# Antibody mutations at the strand face and C-terminal tail of ThiS

The target, the sulfur carrier protein ThiS from Pseudomonadota, poses a mixed chemical problem. An antibody must cover exposed nonpolar groups on and around its strands while accommodating nearby charges and a polar, glycine-rich tail. All structures and outcomes described here are computed, and none has been tested experimentally.

Target sequence: MRIQVNGRPREVTATTLQALLRELGYDDQKVGTALNQEFVRDKDRDSTPLQEGDAVEIVTPRQGG

Starting Fv: VH: QVQLVQSGAEVKKPGSSVKVSCKASGGSISKQAISWVRQAPGQGLEWMGWILAFFDFINYAQKFQGRVIITADESSNTAYMELNSLKSEDTAVYYCAKQEVEFNRGSAYILLGDFSIWGQGTMVTVSS VL: DIVLTQTPLSLPVSLGDQASISCRSSQSVLSSNGNSYLHWYLQKPGQSPKLLIYKVSNRFSGVPDRFSGSGSGTDFTLKISRVEAEDLGVYFCSQLVRHDNYTFGAGTKLELK

A model of the two together, with the target as the first chain:
């Protein structure tokens, strides 16, 4: 599946937002997420499906403090 | 139209703490950043920190790190700022202000917009 | 820290005058997204600050067109084409480009002669 992550194209195997975070190595980090510019809470990520061409934003509050 | 209404004025002794509330109406605080900014009498503005409640993101100005606690309660649509170990130089008007959240597609961190809406301010006086 | 230096600190005017306020930053306020996060606020006596101009030159909703902002690099200007009594107060510039260290200029008091 081809999606965008932080504005860059990525080929991924994940089918949910939570699976995407695991695939990209974010599963132990506190992050904010949006799918197609709609915020998605941590608790809702398992039930948020990904589709071909989706735009995902994965962000932190700051760079290194 | 969002409005921010703050708790009333407080008089405090040195060494004590104060907790100021900032209740939003006309819109949710959940997906917006709430900043706290103070102004000592006759002085300029000083940023203290912000919270984005939806993700529980919190950032403090270095000067206040360790003395300030910023929280939010989404169910009451209210943000809070607690300042500990008060000193006379903490005498100021404390404002909350709303910022829009901006995603920067070339960056892995959140950008915040301007302070578009301000609360009315809360005077905190610290005197012996 | 990004230091914002405003000049003048006090600006006496007559109603109907043009007013010009400078804000100089110690470093760039340009974000990687191409926007300069330099903003202007007015604080009237006894009131909270109000946003006038965001990202250098954009007037906030309800702000009269007699207010304009300009600048680039580290030098920025707020102009008022014809000062009205409601424009009196203290003007602040701010930078919000660094999300862990927001700063304000010291302010410019616009007051009657």

Binder residues are labelled HC (heavy chain) or LC (light chain), and unlabelled residues belong to the target. Numbering is sequential along each chain. Each trial mutates the reference, the best design so far, and is compared with it.

## The F39 patch and the tail

Trial 1 combines HC F54I with LC H99S, and predicted binding is stronger. In CDR-H2, isoleucine keeps the contacts with target F39 and R41, while neighbouring HC F55 takes over V40. In CDR-L3, serine gives up a hydrogen bond to the P61 backbone and only grazes the tail. Smaller side chains may fit more easily, though neither is tested alone. Both enter the reference.

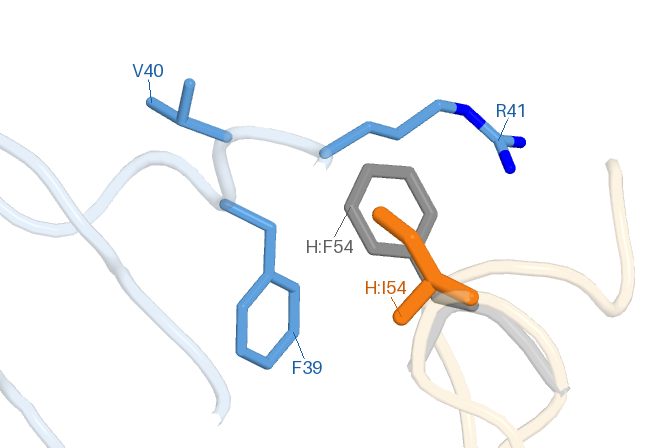
HC F54I beside target F39, V40 and R41, with the old side chain gray, the new one orange and target residues blue. The close-ups each come from a single predicted structure, whose polar contacts are dashed; the text goes by what most predictions agree on, which may be fewer bonds.

Trial 2, comprising HC D56G, HC Y109E and LC L96T, gives a predicted gain. HC G56 loses the salt bridge to K30 but keeps a backbone hydrogen bond. HC E109 trades tyrosine's packing on R62 and Q63 for light contact, and its charge plausibly suits R62. LC 96 has no steady contact before or after. Elsewhere, HC L52 gains contact with F39, and HC N104 with G7 and E57. All three mutations are retained.

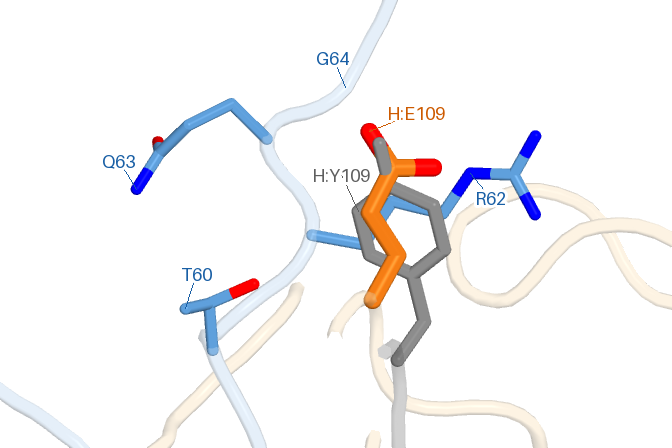
HC Y109E near target T60, R62, Q63 and G64.

In trial 3, HC I110L with LC N33D is predicted to be beneficial. The CDR-H3 leucine preserves packing on V59 and the backbone hydrogen bond to T60, but leaves P61 and R62. LC 33 makes no lasting contact in either form. The contacts do not explain the gain. Both mutations carry forward.

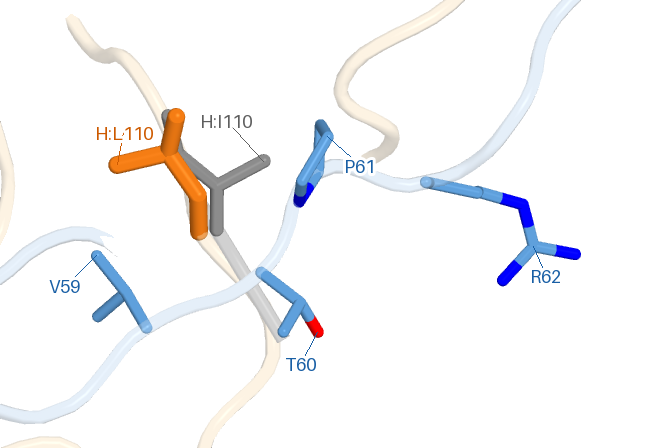
HC I110L beside target V59, T60, P61 and R62.

Trial 4 introduces HC L52M, HC V101A and LC S99R, which are predicted to destabilize the complex greatly. Methionine still meets F39, but alanine no longer does, and the pose shifts. LC R99 lies against R62. Thinner cover of F39 and the pairing of like charges are both plausible causes. The reference stands.

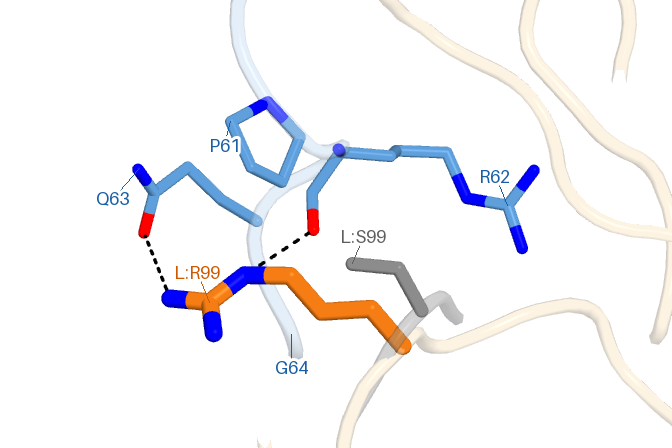
LC S99R near target P61, R62, Q63 and G64, with the old binder overlaid on the new pose.

With HC L52P and HC N104Y, trial 5 yields a large predicted loss and is discarded. Proline abandons F39 and may distort CDR-H2. Tyrosine only brushes E57, without the G7 contact or the backbone hydrogen bond to E57 seen with asparagine. The binder shifts, and HC F55 loses T33 and V40.

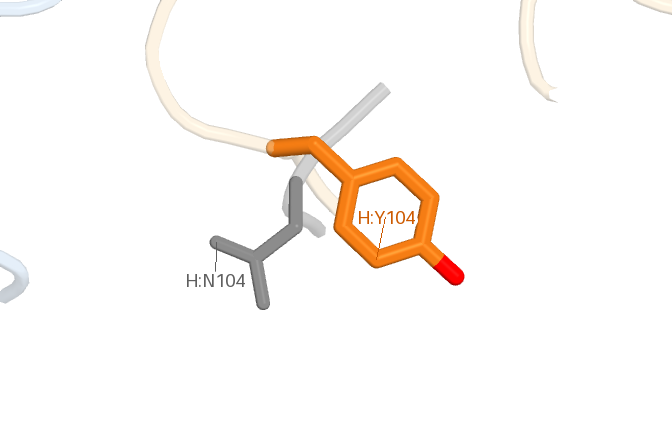
HC N104Y, with the old binder overlaid on the new pose and no target residue near enough to draw.

Trial 6 pairs HC L52N with HC L110F; predicted binding is far weaker. No reliable pose emerges, so the new contacts are unknown. Asparagine may be too polar for the leucine's place against F39, and phenylalanine too bulky beside V59 and T60. Neither is kept.

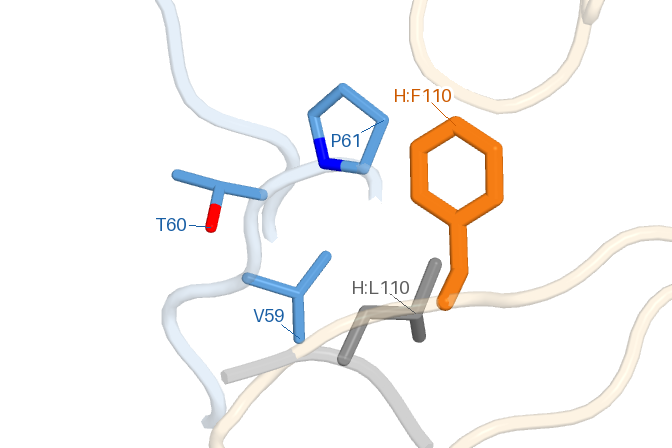
HC L110F near target V59, T60 and P61.

## Rim charges and the CDR-H2 aromatics

In trial 7, HC G56D, HC A108G and LC S99D are predicted to be strongly deleterious. HC D56 regains a backbone hydrogen bond to K30, HC G108 keeps the one to T60, and LC D99 forms a salt bridge with R62. However, HC L52 leaves F39, HC F55 leaves V40, and HC N59 loses its hydrogen bond to the R62 backbone. The new polar contacts apparently fail to compensate, and the reference is unchanged.

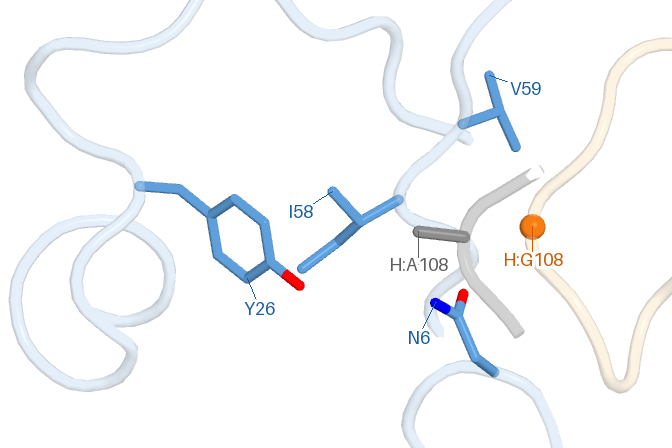
HC A108G among target N6, Y26, I58 and V59.

Trial 8 tests HC F55K, HC N59L and LC D100H, with a large predicted loss and no dependable pose. In the reference, which is retained, HC F55 covers G32, T33, F39 and V40, while HC N59 and LC D100 hold R62 by a hydrogen bond and a salt bridge. Lysine probably suits that nonpolar contact poorly, and the other replacements lack the original polar groups.

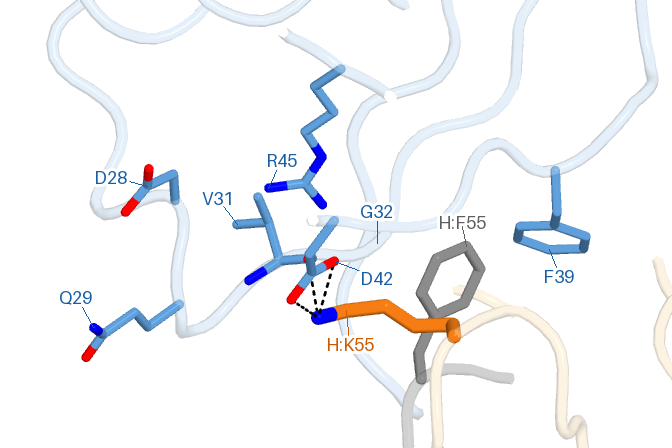
HC F55K with target V31, G32, F39, D42 and R45.

HC F55R and HC F57I, in trial 9, make predicted binding much weaker and are rejected. The model cannot place the binder with confidence. HC F57 had rested on K30, V31, G32 and P61, so both rings flanking G32 are gone. A glycine exposes flat backbone, which rings may cover better than charged or branched side chains.

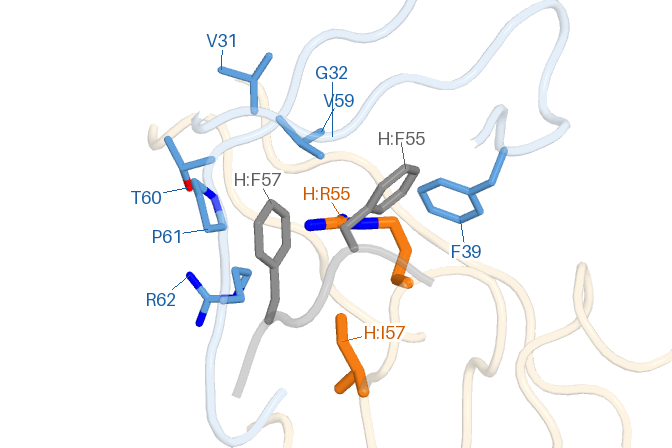
HC F55R and HC F57I near target V31, G32, F39, V59 and P61.

Trial 10 joins HC A108G to LC R98S and is predicted to be markedly deleterious. Serine removes a positive charge near R62 but makes no steady contact. Glycine retains the T60 hydrogen bond, although it may loosen CDR-H3. HC S30 loses its hydrogen bond to R41, and HC N59 its bond to R62. The pair is dropped.

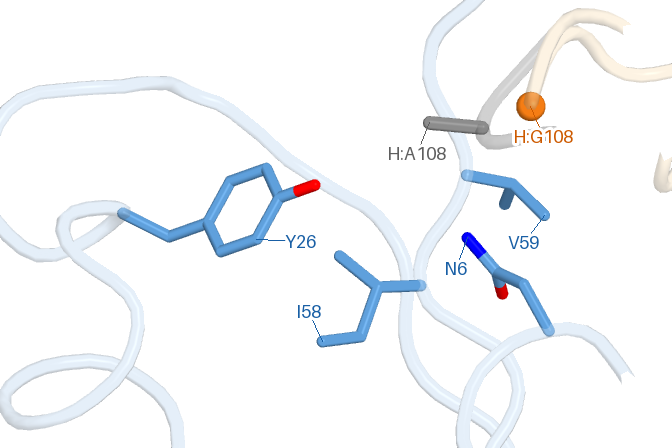
HC A108G with target N6, Y26, I58 and V59.

For trial 11, HC K31L with LC R98L, the result is a large predicted loss. CDR-H1 position 31 skims F39 with either residue. LC L98 replaces the like-charge pairing with packing on R62 and G64, but HC L52 and HC F55 lose F39 and V40, respectively. As in trial 10, removing the apparent repulsion is not enough to displace the reference.

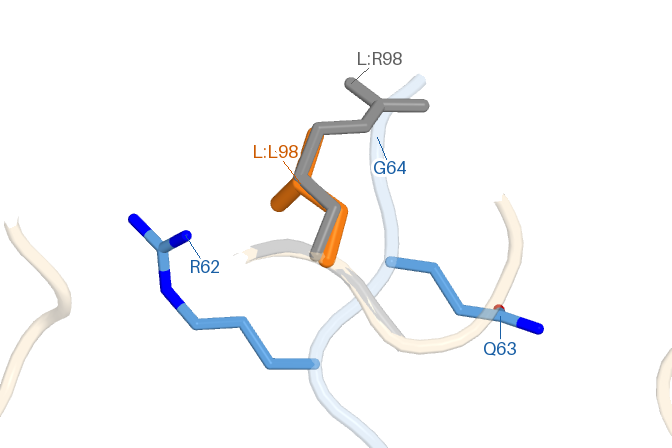
LC R98L beside target R62, Q63 and G64, with the old binder overlaid on the new pose.

## CDR-H3 and the strand face

Trial 12 makes HC F103T and HC A108G, which are predicted to destabilize the complex substantially. Phenylalanine spans Q37, F39 and E57, whereas threonine reaches only V59, probably leaving F39 less covered. The backbone bond from HC 108 to T60 persists. Neither mutation is adopted.

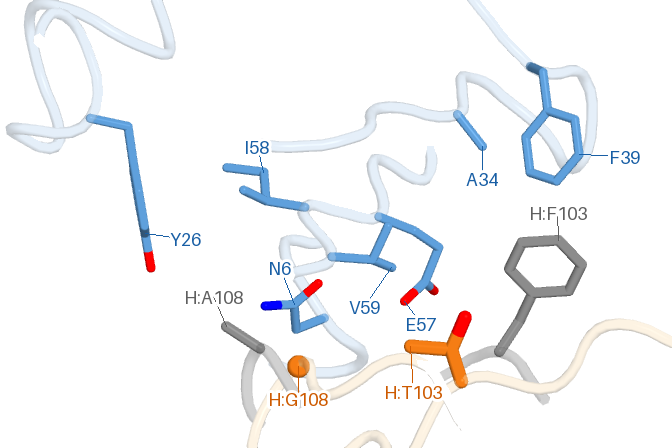
HC A108G and HC F103T near target N6, A34, F39, E57 and V59.

Trial 13 applies HC K31R together with HC F103T and HC A108G; predicted binding is far weaker than for the reference. Arginine turns a glancing contact into a hydrogen bond with the F39 backbone, but sits near the like-charged R41. HC T103 again meets only V59, and HC G108 still bonds to T60. The arginine does not rescue the pair, and all three are set aside.

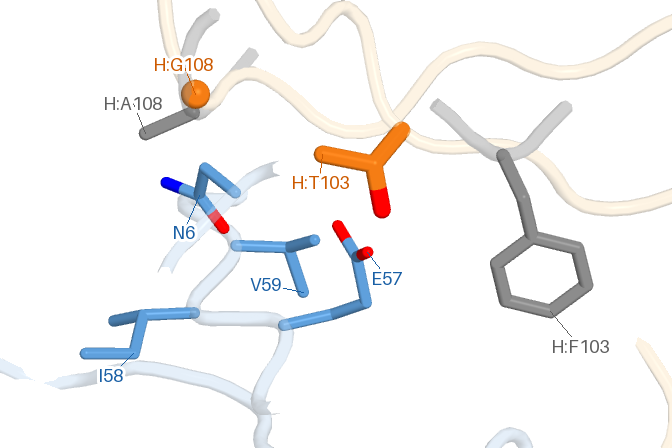
HC F103T and HC A108G near target N6, E57, I58 and V59, with the old binder overlaid on the new pose.

In trial 14, HC R105M and HC S107P produce a predicted loss. Both positions lie only loosely against N6 before and after, with methionine also grazing E57. Between them, HC G106 loses its backbone hydrogen bond to R8, and HC N104 leaves G7, suggesting an altered loop shape. The reference holds.

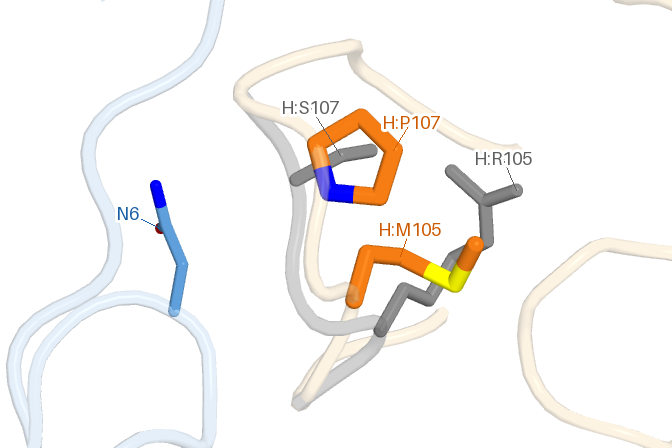
HC R105M and HC S107P near target N6.

Trial 15, HC F103L with LC S99R, is predicted to be highly deleterious and is not carried forward. Leucine keeps F39 and E57 but misses Q37. The arginine presses against R62, as in trial 4, and HC N59 loses its bond there. Reduced reach and charge repulsion could both contribute.

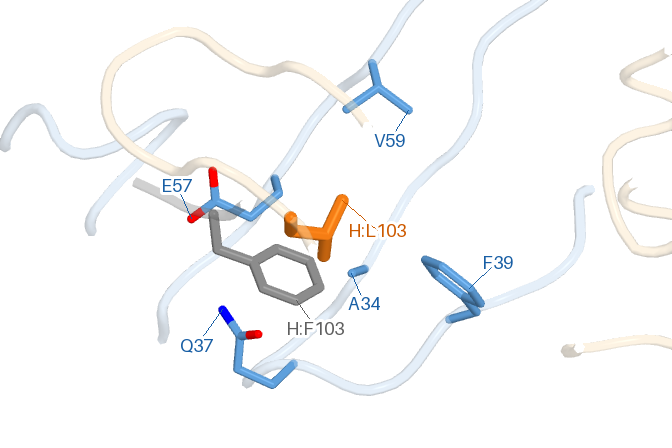
HC F103L among target A34, Q37, F39, E57 and V59.

Trial 16 substitutes HC F103I and HC L110V, and predicted binding falls sharply. Isoleucine contacts E57 and V59 but not Q37 or F39. Valine preserves the V59 packing and T60 hydrogen bond, while HC N104 loses G7 and E57. Hydrophobicity alone seems not to replace the ring at HC 103. The reference remains.

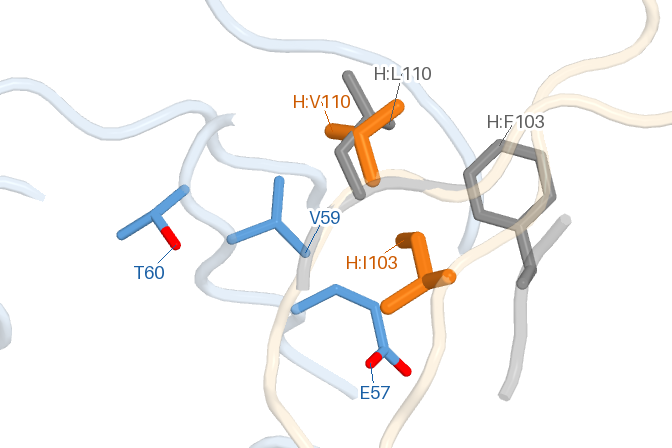
HC F103I and HC L110V near target E57, V59 and T60, with the old binder overlaid on the new pose.

## The G32 patch and R62

Trial 17 brings together HC F55Y, HC F57H and LC R98Y, giving a large predicted loss. The pose is too uncertain to assign contacts. Both CDR-H2 positions stay aromatic, but their added polar atoms may be costly to bury around G32. Tyrosine also removes the charge beside R62, and these effects cannot be separated. None is retained.

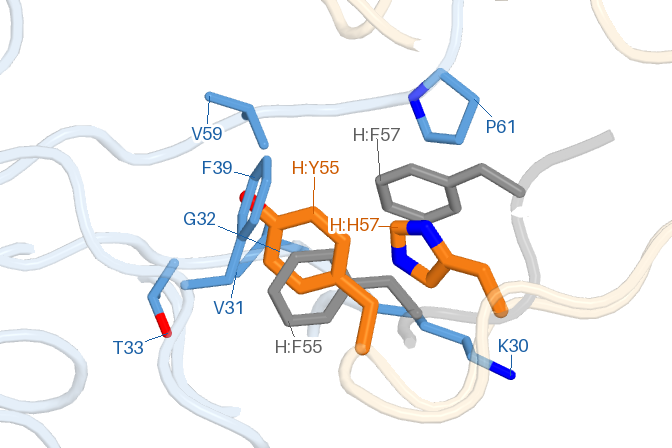
HC F55Y and HC F57H near target K30, V31, G32, T33, F39 and P61.

## The complete interface

The best design comes from trial 3, with a confidently modelled interface and much stronger predicted binding than the start. It carries HC F54I, D56G, Y109E and I110L, and LC N33D, L96T and H99S.

Final Fv: VH: QVQLVQSGAEVKKPGSSVKVSCKASGGSISKQAISWVRQAPGQGLEWMGWILAIFGFINYAQKFQGRVIITADESSNTAYMELNSLKSEDTAVYYCAKQEVEFNRGSAELLLGDFSIWGQGTMVTVSS VL: DIVLTQTPLSLPVSLGDQASISCRSSQSVLSSDGNSYLHWYLQKPGQSPKLLIYKVSNRFSGVPDRFSGSGSGTDFTLKISRVEAEDLGVYFCSQTVRSDNYTFGAGTKLELK

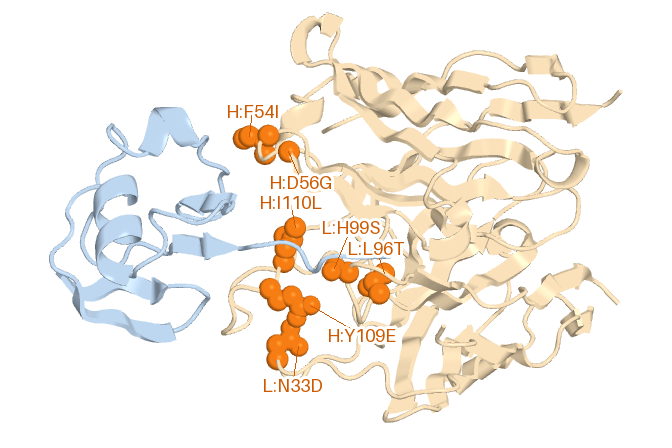
The final complex, with the target pale blue, the binder pale orange and side chains that differ from the start as orange spheres.

Because every trial combines mutations, preferences at single positions are inferences. The predictions favor nonpolar cover of target F39 by HC L52, I54, V101 and F103, and phenylalanines at HC 55 and 57 around G32. They also favor alanine at HC 108 and leucine at HC 110, whose backbones bond to T60, within a CDR-H3 that keeps its hydrogen bonds to N6, R8 and E57.

At the rim, the favored design meets R41 with HC S30 and E74, and R62 with HC N59, HC E109 and LC D100. It keeps a small, neutral serine at LC 99 and, despite its charge, arginine at LC 98. The predictions argue against replacing the phenylalanines at HC 55, 57 and 103, shrinking the side chains at HC 52, 101 or 108, or gaining a peripheral salt bridge at the expense of central packing.